Mutating a Nanobody Against an Alphaproteobacterial Integrase

The target was an integrase from Alphaproteobacteria, possibly a single domain of it: MIEIISDLPVSSLRQRMIDEMNMRRFARKTQIDYIRHVERFAYYLGRPPDTATPEDLRQFQIDQRDAGVGLPTMNSIVSALRFFFTRTLDRPDLSRRLYWTCNGCIIASLQSSVRLR

The starting nanobody, numbered sequentially like the target, was: QVQLQESGGGLVQAGGSLRLSCAASGRTSSITAMGWFRQAPGKEREFVATVMWYFDLTVYADFVKGRFTLSRDNAKNMVYLQMNSLKPEDTAVYYCGASAQRSNFRIAEYYDYWGQGTQVTVSS

Folding the sequences together gives this model.
């Protein structure tokens, strides 16, 4: 993979996330997929991904589902974003606001609401 | 504090190409995004493309549809907009903008510095 963008600052969020994945010896394909998923989210926001709010996460997941993104991809995005928020941003609170997608999630969401009572 | 200088505009036939350049000078260390907006007569300034500095991600307006490519040269504090497959409706004054904020970079209100603009005219 060739990035067209020239020199990056050493402290960029992208590089910090790559460093975290390297330290954990993530497979190259996993690293590429995770970066791509955070890029998708940042593209959606139009803002730095570290400025995300819980409302942004909720709306993002709704919009992805409404756009027809399949369950495996939805969950892969959740994995990547949870890793980013927890390990790169030290924001596990944002990671907890991401919902896993499953068959019958509308029904599971109603059940989760009752459970969170 | 930050000065932006555009270049590369001009007259081109439909289907043609132009490359716009924007050089940033002054106190550039605070810049978080740098990109392009355009304004046709009687219309609001419209987002074209921007690059986020610290995640190094380029964002494009939907109308671009792969026709334009934004790139940057950090060593020279430059951004470039390669515009291909130009259409008469791309005719506008193109403005380079830079933001020192961490807000939505698709919105002109959040850009703190602007160039004087460069005219792009696409004839049919």
């Amino acid at each position: 993979m060739i990035e067209i963008i020239s020199d990056l600052p050493v402290s960029s969020l992208r590089q910090r996330m790559i460093d975290e994945m390297n330290m954990r010896r993530f497979a190259r394909k996993t690293q590429i997929d995770y970066i791509r998923h955070v890029e998708r989210f940042a593209y959606y926001l139009g803002r730095p991904p570290d400025t995300a709010t819980p409302e942004d996460l909720r709306q993002f997941q709704i919009d992805q589902r409404d756009a027809g993104v399949g369950l495996p991809t939805m969950n892969s995005i959740v994995s990547a974003l949870r890793f980013f928020f927890t390990r790169t941003l030290d924001r596990p609170d944002l990671s907890r606001r991401l919902y896993w997608t499953c068959n019958g999630c509308i029904i599971a969401s109603l059940q989760s609401s009752v459970r969170l009572r | 504090q930050v000065q932006l200088q555009e270049s590369g505009g001009g007259l081109v036939q439909a289907g043609g190409s132009l490359r716009l350049s924007c050089a940033a000078s002054g106190r550039t260390s605070s810049i978080t995004a740098m990109g392009w907006f355009r304004q046709a007569p009687g219309k609001e300034r419209e987002f074209v493309a921007t690059v986020m500095w610290y995640f190094d991600l380029t964002v494009y307006a939907d109308f671009v549809k792969g026709r334009f490519t934004l790139s940057r040269d950090n060593a020279k504090n430059m951004v470039y907009l390669q515009m291909n497959s130009l259409k008469p409706e791309d005719t506008a004054v193109y403005y380079c903008g830079a933001s020192a904020q961490r807000s939505n970079f698709r919105i002109a209100e959040y850009y703190d510095y602007w160039g004087q603009g460069t005219q792009v005219t696409v004839s049919s």

All structures, and all gains, losses and neutral effects, were computed rather than measured.

In the first design, Asn104→Asp/Phe105→Trp pushed predicted binding downward from the starting baseline. In the binder's CDR3, Asn104 had only grazed target Leu45, Gly46 and Arg47, while Phe105 had packed against target Pro48 and shared a backbone hydrogen bond with Gly46. The variant could not be placed reliably, so the effects of the new charge and the larger ring could not be separated.

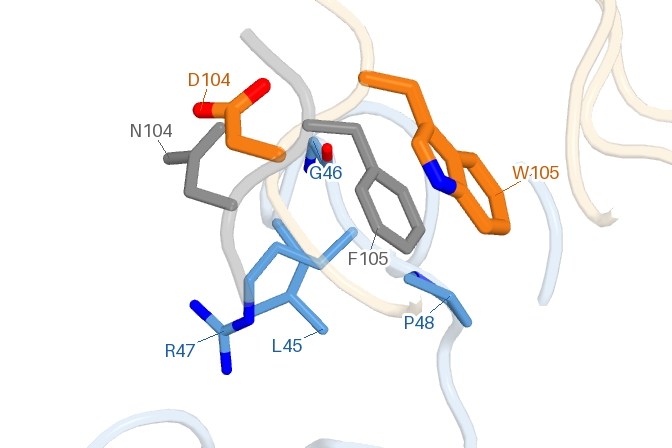
Asn104→Asp/Phe105→Trp near target Leu45, Gly46, Arg47 and Pro48, with old side chains gray, new ones orange and target residues blue. Only one of the repeated predictions is pictured each time, with dashes for its possible hydrogen bonds; the discussion ignores those that don't recur across predictions.

With Val59→Asp engineered into CDR2, the nanobody was predicted to be a looser partner. Val59 had rested against Tyr43 on a target helix, and the mutant found no convincing position. A carboxylate is costly to pull out of water and was probably a poor substitute beside that aromatic ring.

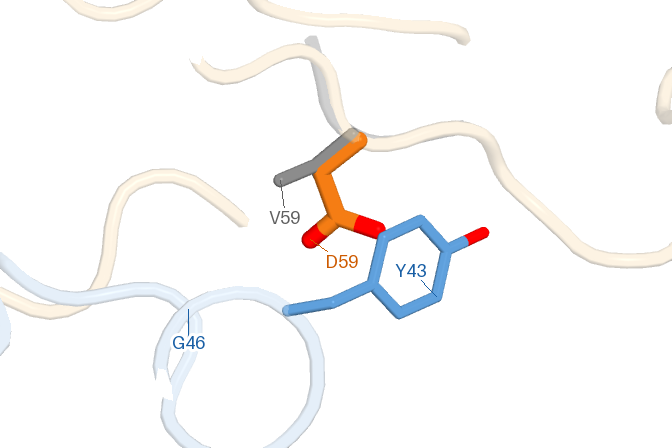
Val59→Asp laid onto the baseline pose, beside target Tyr43 and Gly46.

The model indicated that Tyr54→Leu strengthened the interface. This CDR2 residue kept its backbone hydrogen bond with target Leu13 and its packing on Pro48, and it now reached Val10 as well. The branched side chain apparently suited these nonpolar neighbors, although binder Arg102 lost its own contact with Pro48. This design became the baseline.

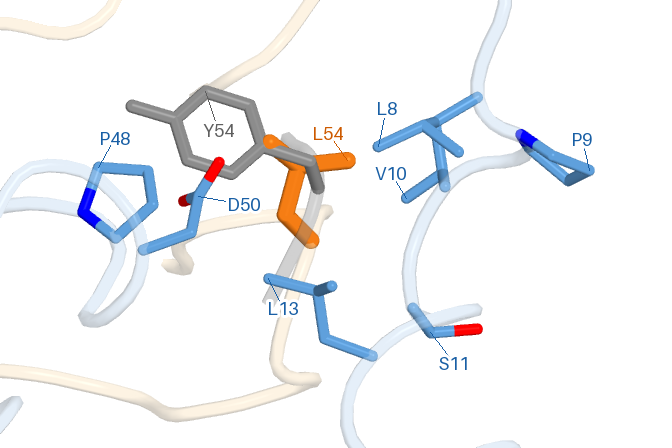
Tyr54→Leu near target Val10, Leu13 and Pro48.

Swapping in Arg27→Lys/Leu57→Lys left a much weaker predicted binder, with no dependable pose. Arg27 in CDR1 had made no lasting contact, whereas Leu57 in CDR2 had lain against Glu39, Ala42 and Tyr43 of the target. Losing that packing was the likelier cause, even with Glu39 available to pair with a lysine, but neither mutation was tested alone.

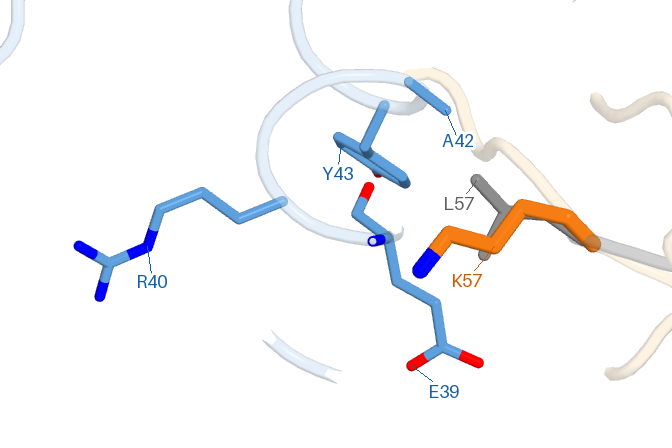
Leu57→Lys laid onto the baseline pose, near target Glu39, Ala42 and Tyr43.

The Ser30→Gly/Phe55→Tyr variant was predicted to bind far worse. Ser30 in CDR1 had merely brushed target Ile5, but Phe55 in CDR2 had nestled among target Leu13, Arg14, Val38, Glu39, Pro49 and Phe84. No reliable complex emerged. Tyrosine's hydroxyl may have lacked room or a partner in this largely nonpolar pocket, though the glycine could also have contributed.

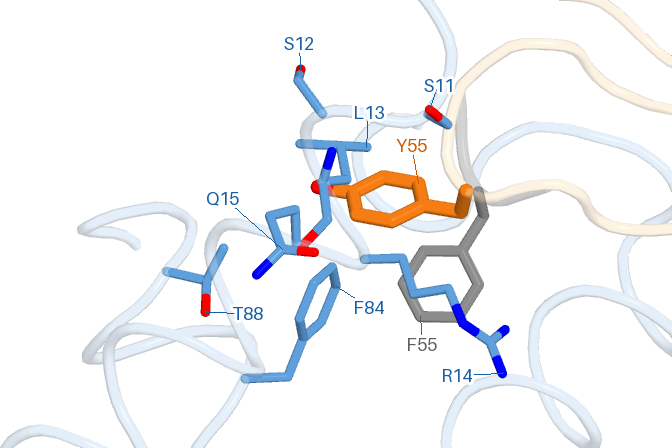
Phe55→Tyr laid onto the baseline pose, near target Leu13, Arg14 and Phe84.

Leu54→Gly/Arg106→Tyr moved predicted binding downward. Gly54 gave up leucine's packing on target Val10 and the backbone bond with Leu13, only skimming Leu13 and Pro48. In CDR3, Tyr106 preserved arginine's hydrogen bond to the backbone of target Tyr43 and added contact with Gly46. Binder Phe55 gained target Met17, while framework Tyr60 lost its bond to Tyr43. The losses at position 54 offered a plausible, unproven explanation.

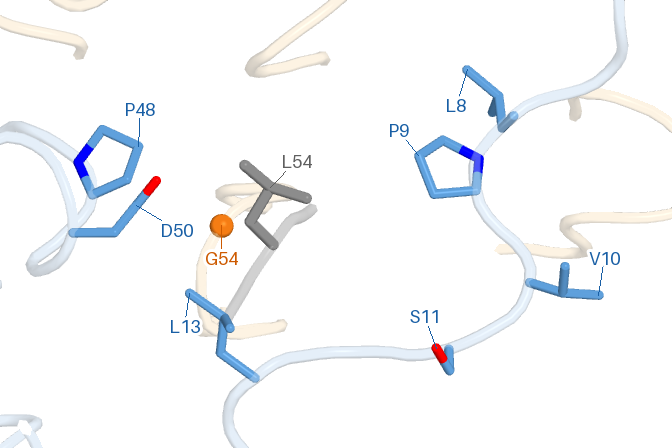
Leu54→Gly near target Val10, Leu13 and Pro48.

When Leu54→Asp was introduced, the modelled partnership was about as tight as before. Aspartate kept the backbone bond with target Leu13 and packed against that residue instead of Val10 and Pro48, though it lay near the like charge of target Asp50. Binder Arg102 regained Pro48, and Phe55 lost Phe84. This tolerance suggested that the backbone bond mattered more than a hydrophobic side chain here. The baseline kept Leu54.

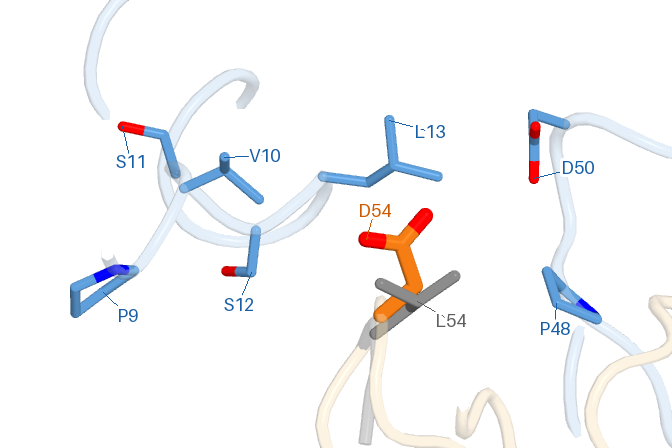
Leu54→Asp near target Val10, Leu13, Pro48 and Asp50.

According to the model, Phe55→Ala/Thr58→Trp greatly weakened the interface, and no credible pose remained. Alanine could hardly fill the pocket the phenyl ring had occupied. Tryptophan also added bulk in CDR2 where Thr58 had only lightly met target Tyr43, so either mutation might have done harm.

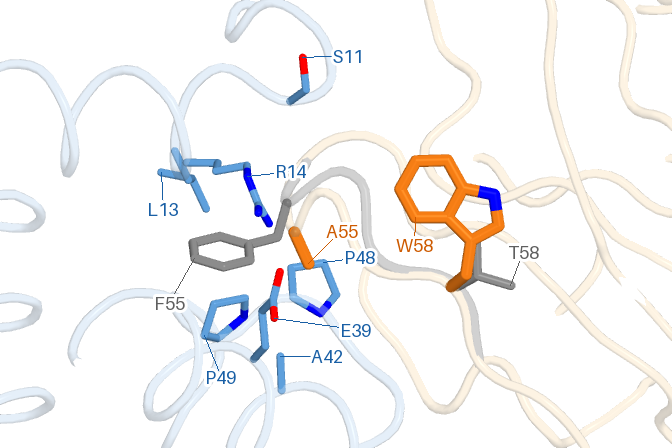
Phe55→Ala/Thr58→Trp laid onto the baseline pose, near target Leu13, Arg14, Glu39, Ala42 and Pro49.

Substituting Ser103→Gly/Asn104→Glu gave a weaker predicted binder. Both CDR3 positions stayed at the fringe of the target loop around Gly46 and Arg47, with Gly103 also brushing Pro48, and Glu104 formed no salt bridge with Arg47. Binder Tyr60 and Arg106 both lost their hydrogen bonds to target Tyr43, and Arg106 turned to the backbone of Leu45. That rearrangement may have accounted for the decline.

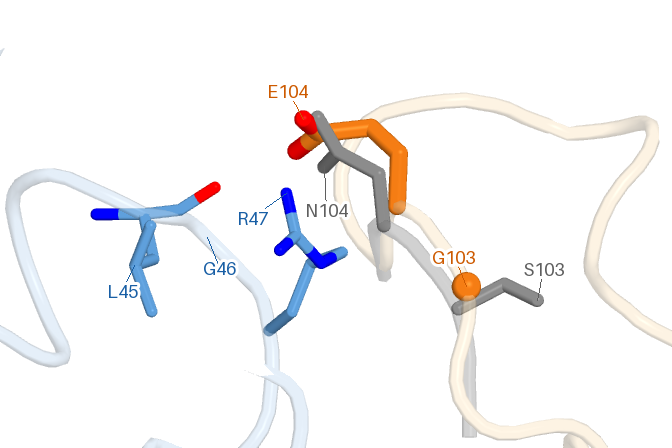
Ser103→Gly/Asn104→Glu beside target Leu45, Gly46 and Arg47.

The Trp53→Leu/Ser103→Gly variant was predicted to bind better, and it became the baseline. Neither residue at CDR2 position 53 made steady contact, Gly103 again added only a faint touch on target Pro48, and binder Phe105 lost packing on Arg47. The contacts did not explain the gain. Since Gly103 was acceptable here, Glu104 became the likelier liability in the preceding design.

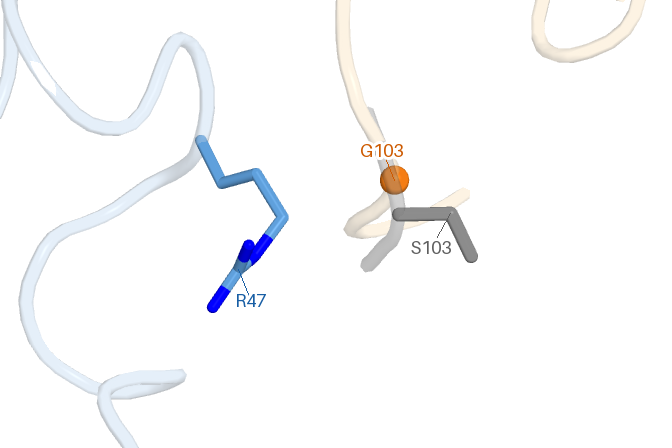
Ser103→Gly beside target Arg47.

Phe55→Tyr/Val59→Asn drove predicted binding sharply downward. The pair added a hydroxyl to the ring in the target's pocket and put a polar amide where valine had met target Tyr43. The variant had no trustworthy placement. Both positions had appeared in earlier losses, and either could have been responsible.

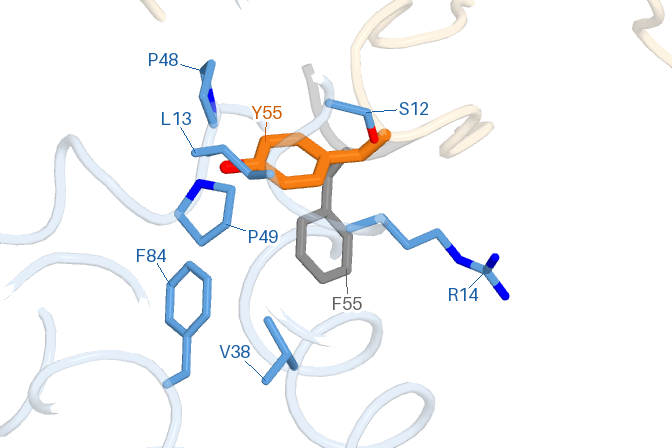
Phe55→Tyr laid onto the baseline pose, near target Leu13, Arg14, Val38, Pro49 and Phe84.

With Ser29→Pro/Phe105→Leu built in, the nanobody was predicted to be a tighter partner. CDR1 position 29 had no steady contact before or after. Leu105 retained the backbone bond with target Gly46 but gave up the packing on Pro48, so the aromatic ring appeared dispensable. Proline might have stiffened its loop, but no new contact accounted for the improvement. Both mutations entered the baseline.

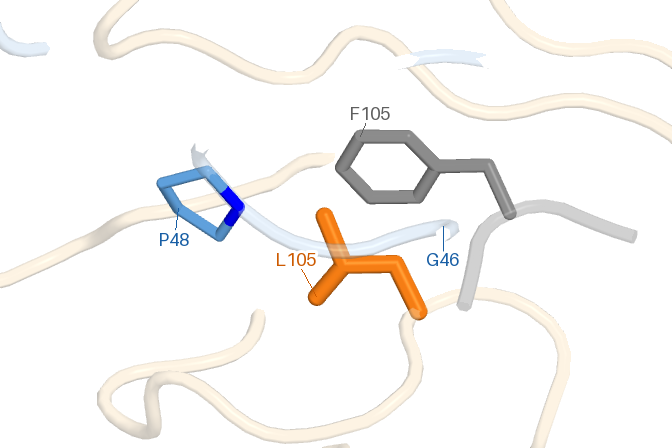
Phe105→Leu near target Gly46 and Pro48.

The model suggested that Ile107→Val left the interface essentially intact. Neither side chain at this CDR3 position engaged the target consistently, so trimming one carbon presumably cost little. The baseline retained Ile107.

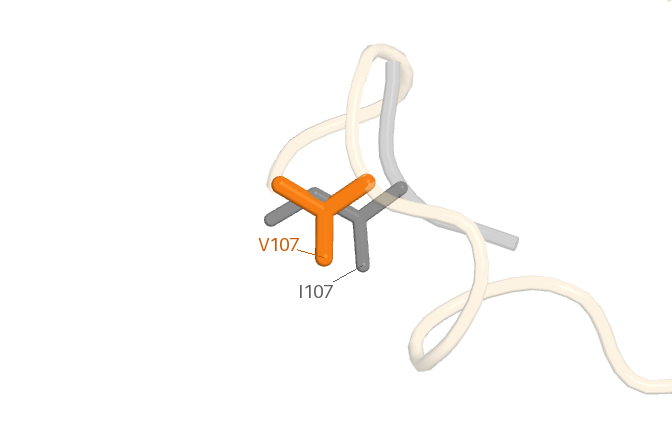
Ile107→Val, with no target residue close enough to be drawn.

Swapping in Phe55→Glu produced a far weaker predicted binder that could not be positioned with confidence. As a single mutation, it tied the loss directly to position 55. Glutamate removed the ring from among target Leu13, Val38, Pro49 and Phe84 and brought a negative charge toward Glu39, which nearby Arg14 apparently could not offset.

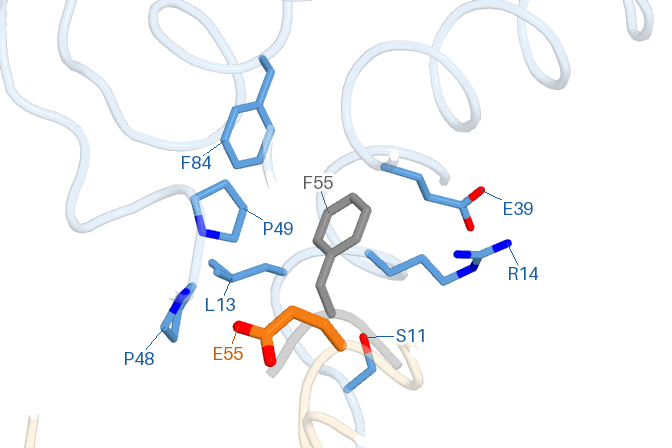
Phe55→Glu laid onto the baseline pose, near target Leu13, Arg14, Glu39, Pro49 and Phe84.

The Phe55→Tyr/Gly103→Pro variant was predicted to bind much worse and yielded no reliable complex. Proline could have distorted CDR3 where glycine had grazed target Gly46 and Arg47. Yet Tyr55 had now accompanied a large loss with three different partners, which implicated the hydroxyl in the pocket, although it was never tested alone.

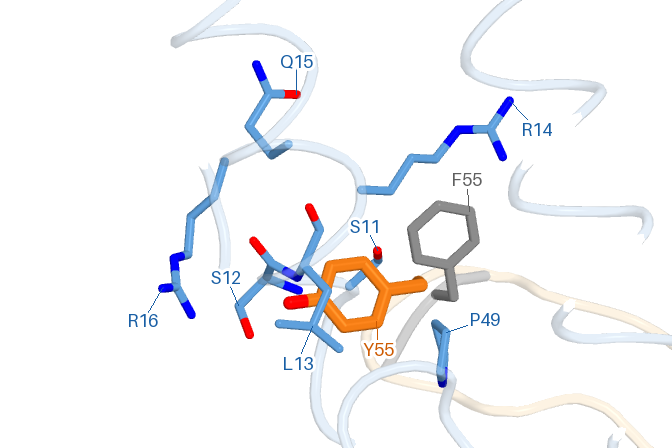
Phe55→Tyr laid onto the baseline pose, near target Leu13, Arg14 and Pro49.

The best design overall therefore carried Ser29→Pro/Trp53→Leu/Tyr54→Leu/Ser103→Gly/Phe105→Leu. Its predicted binding was far better than that of the starting nanobody, and its interface was modelled with moderate confidence. In this final model, Leu53 shared a backbone hydrogen bond with target Ser11, and Leu54 packed on Pro48 but no longer steadily on Val10.

Its sequence was: QVQLQESGGGLVQAGGSLRLSCAASGRTPSITAMGWFRQAPGKEREFVATVMLLFDLTVYADFVKGRFTLSRDNAKNMVYLQMNSLKPEDTAVYYCGASAQRGNLRIAEYYDYWGQGTQVTVSS

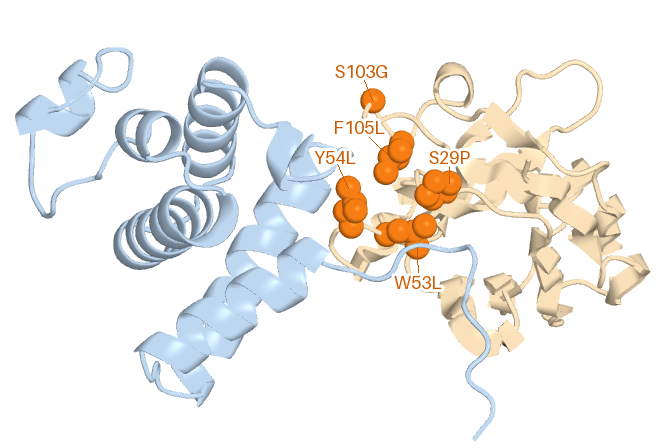
The final complex, with the target pale blue, the binder pale orange and side chains that differ from the start as orange spheres.

For this target, the predictions favored an interface centered on CDR2. Binder Phe55 filled the pocket formed by target Leu13, Arg14, Val38, Glu39, Pro49 and Phe84, and every design that replaced it fared far worse. Nonpolar Leu57 and Val59 covered the target helix around Tyr43, while Met52 lay against Ala42 and the Gly46–Pro48 loop. At position 54, leucine was preferred to tyrosine and aspartate was tolerated, all keeping the backbone bond with target Leu13.

Around this core, the favored design had Tyr60 and Arg106 hydrogen-bonded to target Tyr43, Leu105 bonded through its backbone to Gly46, and Arg102 in a salt bridge with Asp50, although Met52, Tyr60 and Arg102 were never varied. The predictions argued most directly against acidic residues at binder positions 55 and 59. On the less certain evidence of paired mutations, they also disfavored tyrosine or alanine at 55, lysine at 57, asparagine at 59, glycine at 54 and an acidic residue at 104.